Mutating an antibody Fv against macrophage migration inhibitory factor

The target is macrophage migration inhibitory factor (MIF) from Actinobacillus.

Target sequence: MPFLFLKTNVAISPEQEVKLKTAFGKAIALVPNKSEAVLMMELQDNARMWLRGSQPPMAFIKLSLFANPQHLGYPELTAMLTQQVAEILPILPENVYIQFDDIQAWGVNGFYLE

Starting Fv, with VH and VL each numbered sequentially: VH: QVQLVQSGAEVKKPGASVKVSCKASGYEFSGNGINWMRQAPGQGLEWMGWILIRSGRTTYADKFQGRVTFTLDTSISTAYMELSRLRSDDTAVYYCARMNLDTFTLDYWGQGTLVTVSS VL: DVVMTQSPLSLPVTLGQPASISCRSSQSPRPNILGNYLHWYLQKPGQSPQLLIYLISYRESGVPDRFSGSGSGTDFTLKISRVEAEDVGVYYCMQFLNNRFTFGQGTKLEIK

A model of the two together, with the target as the first chain:
Amino acid sequence: MPFLFLKTNVAISPEQEVKLKTAFGKAIALVPNKSEAVLMMELQDNARMWLRGSQPPMAFIKLSLFANPQHLGYPELTAMLTQQVAEILPILPENVYIQFDDIQAWGVNGFYLE
Amino acid sequence: QVQLVQSGAEVKKPGASVKVSCKASGYEFSGNGINWMRQAPGQGLEWMGWILIRSGRTTYADKFQGRVTFTLDTSISTAYMELSRLRSDDTAVYYCARMNLDTFTLDYWGQGTLVTVSS
Amino acid sequence: DVVMTQSPLSLPVTLGQPASISCRSSQSPRPNILGNYLHWYLQKPGQSPQLLIYLISYRESGVPDRFSGSGSGTDFTLKISRVEAEDVGVYYCMQFLNNRFTFGQGTKLEIK
Repeated sequence: MPFLFLKTNVAISPEQEVKLKTAFGKAIALVPNKSEAVLMMELQDNARMWLRGSQPPMAFIKLSLFANPQHLGYPELTAMLTQQVAEILPILPENVYIQFDDIQAWGVNGFYLE
Repeated sequence: QVQLVQSGAEVKKPGASVKVSCKASGYEFSGNGINWMRQAPGQGLEWMGWILIRSGRTTYADKFQGRVTFTLDTSISTAYMELSRLRSDDTAVYYCARMNLDTFTLDYWGQGTLVTVSS
Repeated sequence: DVVMTQSPLSLPVTLGQPASISCRSSQSPRPNILGNYLHWYLQKPGQSPQLLIYLISYRESGVPDRFSGSGSGTDFTLKISRVEAEDVGVYYCMQFLNNRFTFGQGTKLEIK
């Protein structure tokens, strides 16, 4: 049930999209009980973004995660996602921000979880 | 390492109750659920119900509704199953298992607890 | 109530040969009810059950790639491409549907 959202001001090619999807699918397993089998993601390219008063190539990643209140795996995931973005897209690691949202209530397949 | 350790074997008379414990370690207890199953001698697995640890919400299989109660002591990471008004066909090995709330799998199981009901 | 029917219930297999176990749900195929919450467990002799395949076709960590799962709707299959001695035990399918879990009857795999 993790949801990963990536927003970037650079263009993502179809080849880069598949590389990102594959890389993020492997990376999410660093969080306990998460795997690509339950990962939903959205990639948004060509966004109007500003960082430090300018427009360098940049990315923002937001992860919505259920049932991980101790934030296990988040430091490792931060490092891995940053590296993967920098390897696949023309974005420096210093221009990658990652946000983790701990979700208290989640709905999946008509089943309510809290 | 994830581990579920259950209480020891019990011998009970018909009409009594039994309470089986399941102590969890090696993971965040509140982030998961616990399921209870049983297996009569030479028989298949039978689901009894689940409890969500964070909310305490339970669902009991219809067969056990009114006879089974799931409780928690989160201070010691322990789940309990109590089955009342025991009869001889309640003789079984009782299992607890951790429920992964993302996949609804039973990914780690306790060692089982033999409950024998005989007069 | 959902009933999960496995076949065969007894499966003698020669070492190194393929094996196939089927599982059928009694629930009619409705998209909102029959999602992909269908899993396979192995109970080796004298052990607690262990998860093999989850969400129809994903292997649990440490499960050999000779195990595969498939299916859709109400019909699901577990396949072992080459049976090994360590594969002996009782195989169960399990479905999560309508907030409830239901096990199949089990299939006892034996080496003949």

Every verdict on binding is computed from a predicted structure, and neither structures nor verdicts are measured.

The first design combines VH N100L and VH D102R, and it ranks far worse than the starting Fv. Both positions lie in CDR-H3. VH N100 originally rests against target N33, while VH D102 forms a salt bridge with target K34, hydrogen bonds to the backbone of target M1 and touches target V38. The variant has no reliable pose, so its contacts are unknown. An arginine beside a lysine would turn attraction into repulsion, but the loss of the amide at VH 100 may also matter. The starting Fv remains the running best.

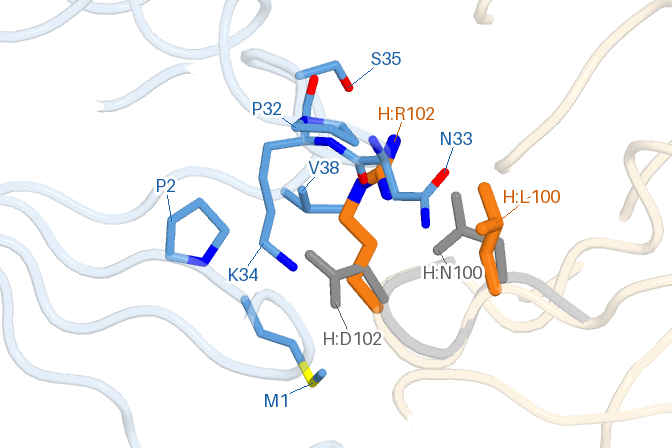
VH D102R and VH N100L are laid onto the earlier pose near target M1, N33, K34 and V38, with old side chains gray, new ones orange and target residues blue. Each close-up shows one of several predicted models, with close polar atoms joined by dashes; some don't hold up in repeat predictions, and the text doesn't count them.

A design with VH R54S, D102I and F104W is much less likely to bind, by the model. In the running best, VH R54 in CDR-H2 hydrogen bonds to target Q104 and lies against target E114, and VH F104 in CDR-H3 covers a hydrophobic patch of target V108, F111 and L113. The variant cannot be placed with confidence. Isoleucine cannot keep the aspartate's salt bridge, and tryptophan may be too large for the patch, but the effects cannot be separated.

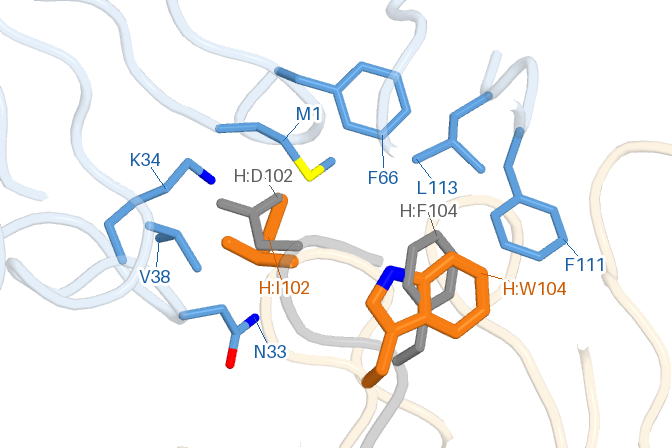
VH D102I and VH F104W are shown with target M1, K34, F66, F111 and L113.

VH D102M, VH F104M and VL Y54Q together are predicted to be very damaging. VL Y54 is a framework residue that hydrogen bonds to target S35, and the shorter glutamine may not reach as far. Methionine offers neither the charge of VH D102 nor the flat ring of VH F104. With no dependable pose for the variant, these explanations are inferred from the old contacts alone.

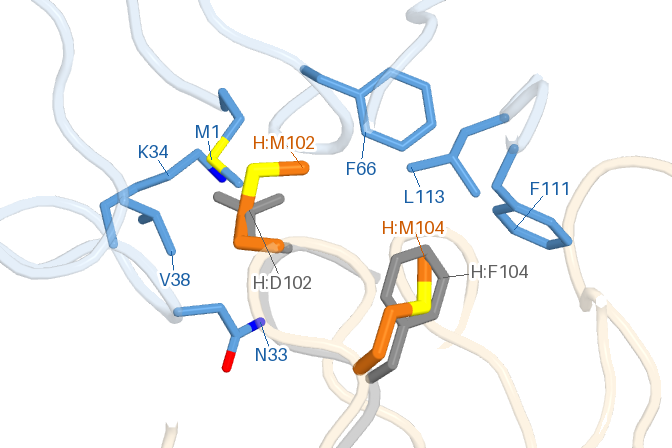
VH D102M and VH F104M appear beside target M1, K34, V38, F111 and L113.

The design carrying VH L101V, VL N32L and VL Y54H is a poorer predicted binder. VH L101 in CDR-H3 normally sits against target F66, whereas VL N32 in CDR-L1 has no lasting contact with the target. The new arrangement is uncertain. Valine may fall short of the phenyl ring that leucine reaches, and histidine may fail to reproduce the tyrosine's hydrogen bond to target S35.

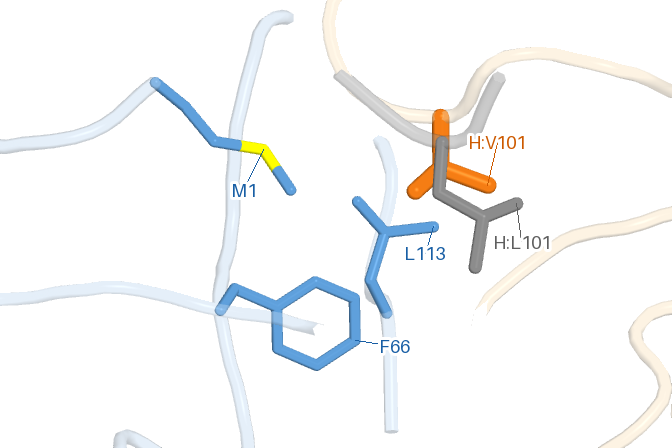
VH L101V is shown with target M1, F66 and L113.

Pairing VH G31V with VH D102Y is expected to hurt. In CDR-H1, the glycine only grazes target A67, while the valine lies against target A67 and P69. The tyrosine contacts target N33, K34, V38 and F66, and hydrogen bonds to that lysine and to the backbone of the phenylalanine. Elsewhere, VH L101 gains contact with target L113, and VH E28 loses its packing against target Q70. The salt bridge to target K34 and the hydrogen bond to target M1 are both gone, which suggests that added packing does not repay the loss of a well-placed charge.

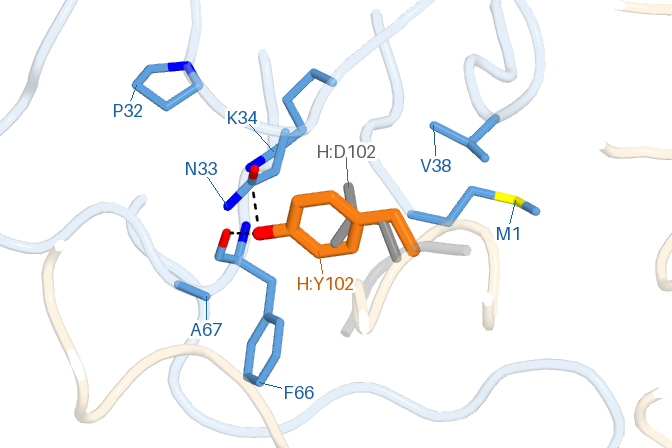
VH D102Y is drawn among target M1, N33, K34, V38 and F66.

With VH W50T and VH D102E, the Fv ranks far worse. VH W50 in CDR-H2 lies against target F111 in the running best, and threonine has much less surface to offer that ring. Glutamate keeps the negative charge at VH 102, but its extra methylene may misalign the carboxylate with target M1 and K34. No trustworthy pose emerges, and since either mutation could be responsible, the effect of glutamate alone stays open.

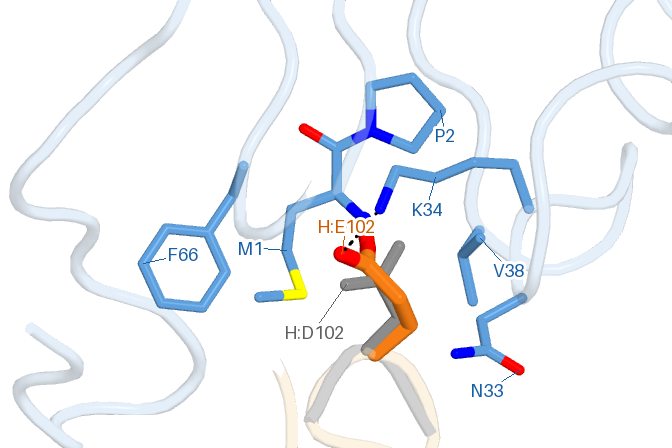
VH D102E is shown near target M1, P2, K34 and V38.

VH E28T, a single mutation in CDR-H1, is predicted to be tolerated, ranking about the same as the running best. The glutamate touches target P69 and Q70 and hydrogen bonds to the latter. Threonine keeps the proline contact and a hydrogen bond to the glutamine, so a negative charge appears unnecessary here. The mutation is not carried forward.

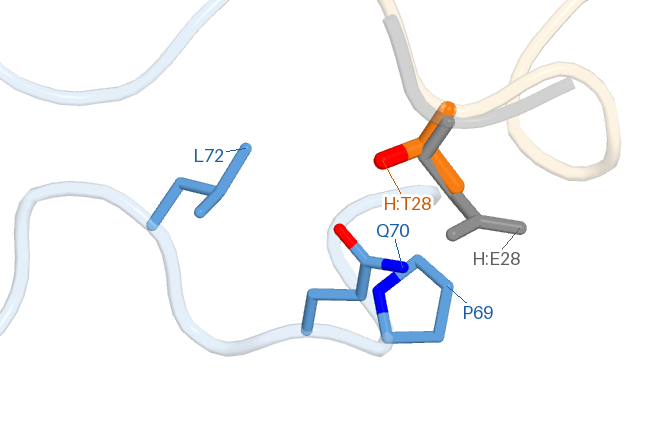
VH E28T appears with target P69, Q70 and L72.

VH S30L with VH R54L makes the Fv less likely to bind, by the model. VH S30 in CDR-H1 only brushes target P69, while VH R54 engages target Q104 and E114. Leucine side chains cannot hydrogen bond and may be poorly suited to these partly polar surroundings. The variant's placement is too uncertain to show which mutation matters.

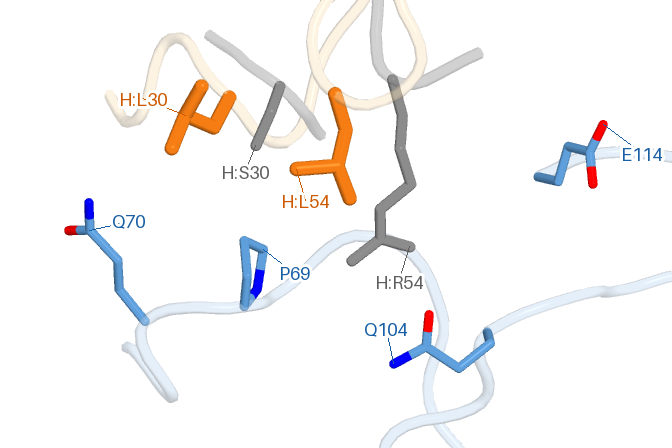
VH R54L and VH S30L are shown with target P69, Q70, Q104 and E114.

The combination of VH R57F and VL Y54H gives a much poorer predicted binder. VH R57 in CDR-H2 hydrogen bonds to the backbone of target Y112, which a phenylalanine side chain cannot do. Histidine at VL 54 again puts the bond to target S35 at risk. The model finds no convincing pose, plausibly because polar contacts are disturbed at separate parts of the site.

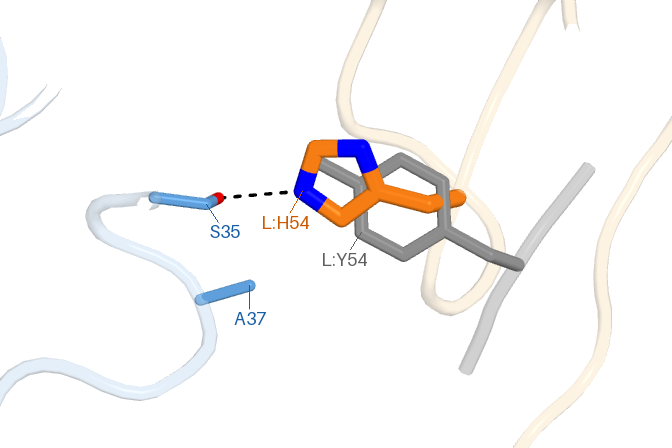
VL Y54H is drawn beside target S35 and A37.

A design with VH G31D, VL N98Q and VL N99G ranks better and becomes the running best, with all three mutations carried forward. The aspartate at VH 31 settles against target A67 and P69, where glycine made only glancing contact with the alanine. In CDR-L3, neither residue at VL 98 holds a steady contact, and VL G99 gives up most of the asparagine's contact with target F111. VH R54 also loses its hydrogen bond to target Q104, and VH D102 its contact with target V38. Filling the space at VH 31 may contribute, but valine made similar contacts in a design that ranked worse, and the contacts do not fully explain the gain.

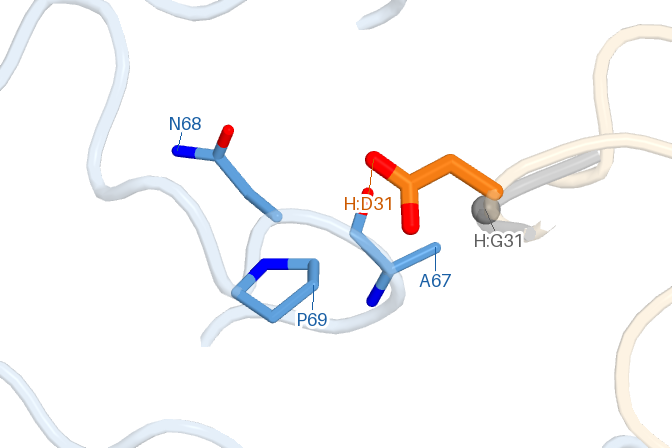
VH G31D is shown with target A67, N68 and P69.

On this new background, VH D102L, VL Y37M and VL Y54N are expected to hurt badly. In the running best, VL Y37 in CDR-L1 leans on target N109, and VL Y54 now rests on target A37. The variant has no reliable pose. Leucine resembles aspartate in shape but cannot pair with target K34, and the removal of both aromatic rings may add to the cost.

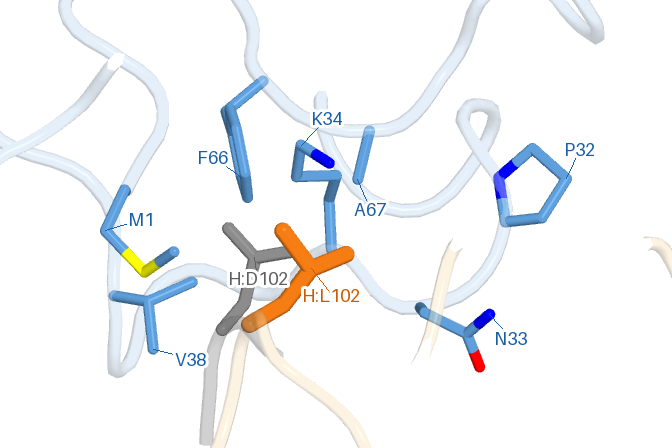
VH D102L appears among target M1, N33, K34, V38 and F66.

VH D31W, R54I and D102W yield a design that ranks far worse. VH R54 by now only skims the target, so it has little direct contact to lose. The tryptophans replace small acidic residues, one against target A67 and P69 and the other against target M1 and K34. Crowding and loss of the salt bridge are both reasonable explanations, although the new contacts cannot be established.

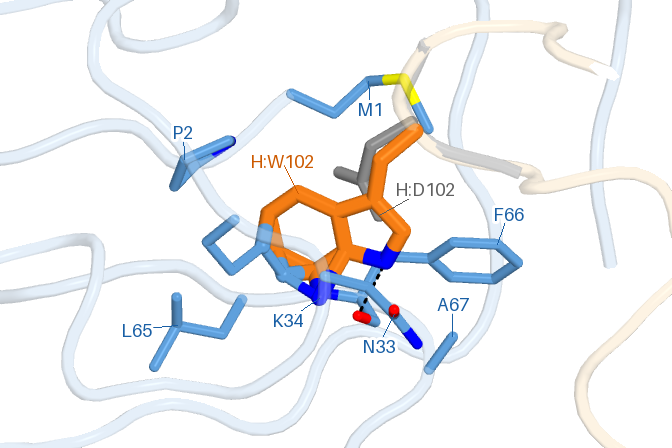
VH D102W is shown with target M1, P2, N33, K34 and F66.

The set of VH S55N, D102A and F104L is predicted to be severely damaging. VH S55 in CDR-H2 touches target E114 before the change. Alanine removes the carboxylate at VH 102, and leucine at VH 104 probably covers target V108, F111 and L113 less fully than phenylalanine. The pose is uncertain, but alanine is unlikely to crowd its neighbours, so excess bulk at VH 102 is a poor general explanation for the losses seen with that position.

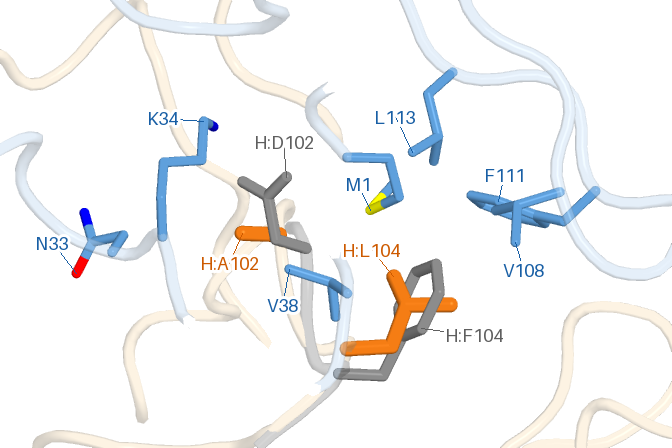
VH D102A and VH F104L are drawn with target M1, K34, V108, F111 and L113.

An Fv bearing VH D102F and VL G99M is far less likely to bind, by the model, and it cannot be positioned with confidence. Phenylalanine lacks both the charge of aspartate and the hydroxyl of tyrosine, leaving its side chain no way to hydrogen bond near target M1 and K34. Methionine also adds bulk at VL 99, where glycine lies just within reach of target F111, and may share the blame.

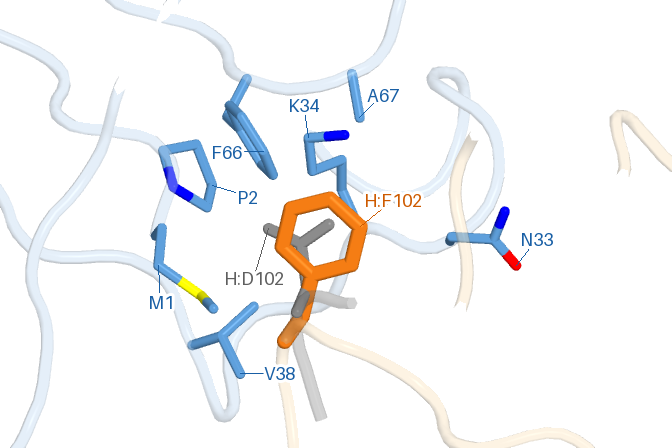
VH D102F appears near target M1, N33, K34, V38 and F66.

VH E28Y alone is predicted to be advantageous, and it joins the running best. The glutamate touches and hydrogen bonds to target Q70. Tyrosine gives up that bond but stays against the glutamine and extends to target L72. Because the mutation is isolated, the gain belongs to it, probably through a broad ring meeting the leucine's nonpolar surface. Threonine, which kept the hydrogen bond without reaching target L72, made no clear difference on the earlier background.

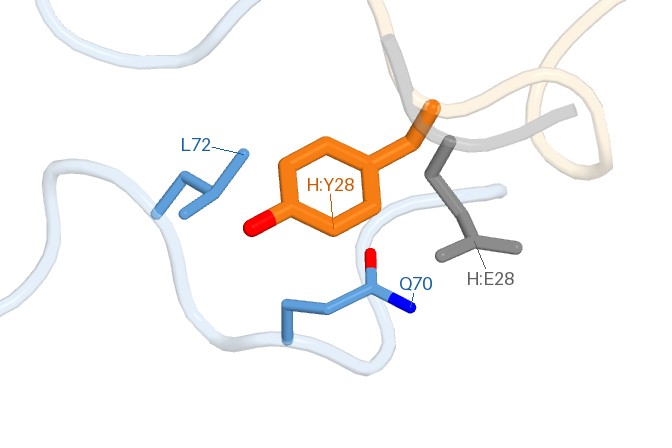
VH E28Y is shown beside target Q70 and L72.

Adding VH R54L and VL L55D produces a much poorer predicted binder. VH R54 has only marginal contact with target A67 and P69, while VL L55 in CDR-L2 sits against target A37. Neither replacement keeps a steady contact. VH D102 trades packing against target M1 for target V38, and hydrogen bonds appear between VH S55 and the backbone of target E114 and between the backbone of VL G35 and target N109. These gains do not compensate. Exchanging a hydrophobic contact for a charge beside an alanine is a likely cause, although every design that replaces VH R54 also ranks worse.

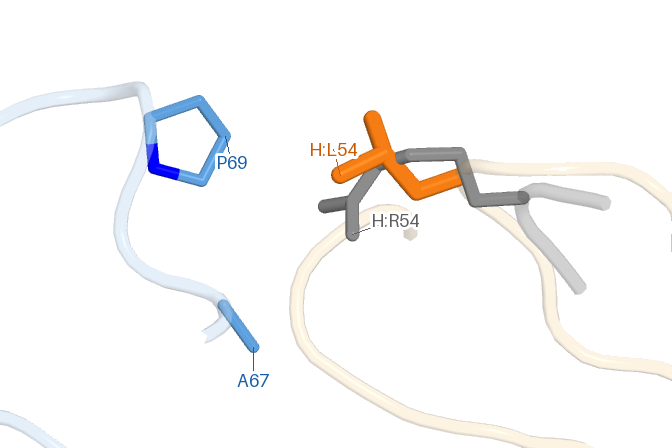
VH R54L is drawn with target A67 and P69.

VH I34M together with VL Y58W is expected to help, and both mutations are kept. VH 34 in CDR-H1 has no steady target contact as either residue. In CDR-L2, the tyrosine touches target A37, whereas the larger tryptophan spans target E36 and A37. VH T103 gains packing against target V38 and VL Y54 against target S35, while VH R57 loses packing against target Y112 and VH D102 against target M1. Fuller coverage of the target loop from S35 to V38 may explain the gain, though an indirect effect of the methionine cannot be excluded.

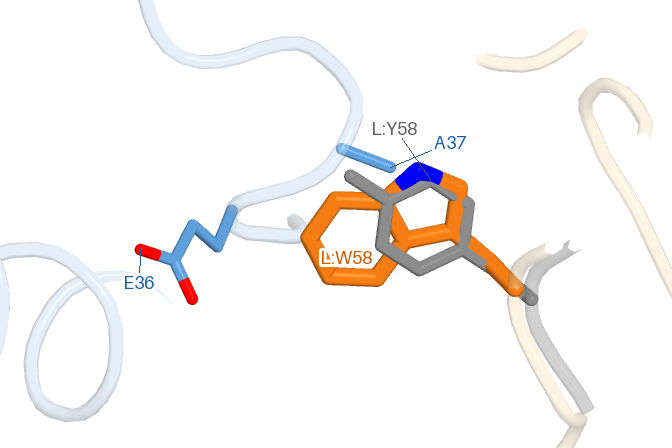
VL Y58W is shown with target E36 and A37.

This design is the best overall. It carries VH E28Y, G31D and I34M with VL Y58W, N98Q and N99G, ranks far better than the starting Fv, and has a confidently predicted interface.

Final sequence: VH: QVQLVQSGAEVKKPGASVKVSCKASGYYFSDNGMNWMRQAPGQGLEWMGWILIRSGRTTYADKFQGRVTFTLDTSISTAYMELSRLRSDDTAVYYCARMNLDTFTLDYWGQGTLVTVSS VL: DVVMTQSPLSLPVTLGQPASISCRSSQSPRPNILGNYLHWYLQKPGQSPQLLIYLISWRESGVPDRFSGSGSGTDFTLKISRVEAEDVGVYYCMQFLQGRFTFGQGTKLEIK

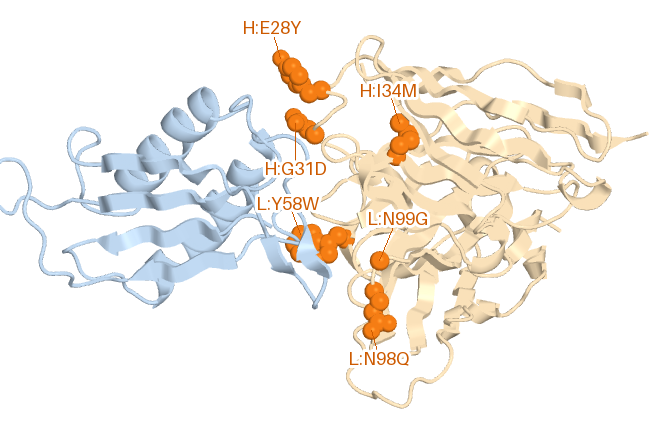
The whole final complex is shown with the target pale blue, the binder pale orange and the side chains that differ from the start as orange spheres.

Against this target, the predictions favor a short acidic side chain at VH 102, where aspartate pairs with target K34 and hydrogen bonds to the backbone of target M1. Every design that replaces it ranks worse, although each carries other mutations too. They also favor aromatic residues at VH 50, VH 104 and VL 96 around target F111, with VH F104 extending over target V108 and L113, and leucine at VH 101 against target F66. Polar side chains complete the modelled site: VH N32 and N100 hydrogen bond to target N33, VH R57 to the backbone of target Y112, and VL Y54 to target S35.

The predicted gains accompany broader packing on the target's loops. The clearest is tyrosine at VH 28 against target Q70 and L72. Aspartate at VH 31 near target P69 and tryptophan at VL 58 over target E36 and A37 are favored as parts of combinations. The predictions argue against designs that remove or reverse the charge at VH 102, shrink the aromatic residues at VH 50, VH 104 or VL 54, replace the CDR-H2 arginines with nonpolar residues, or put a charge in place of VL L55 beside target A37.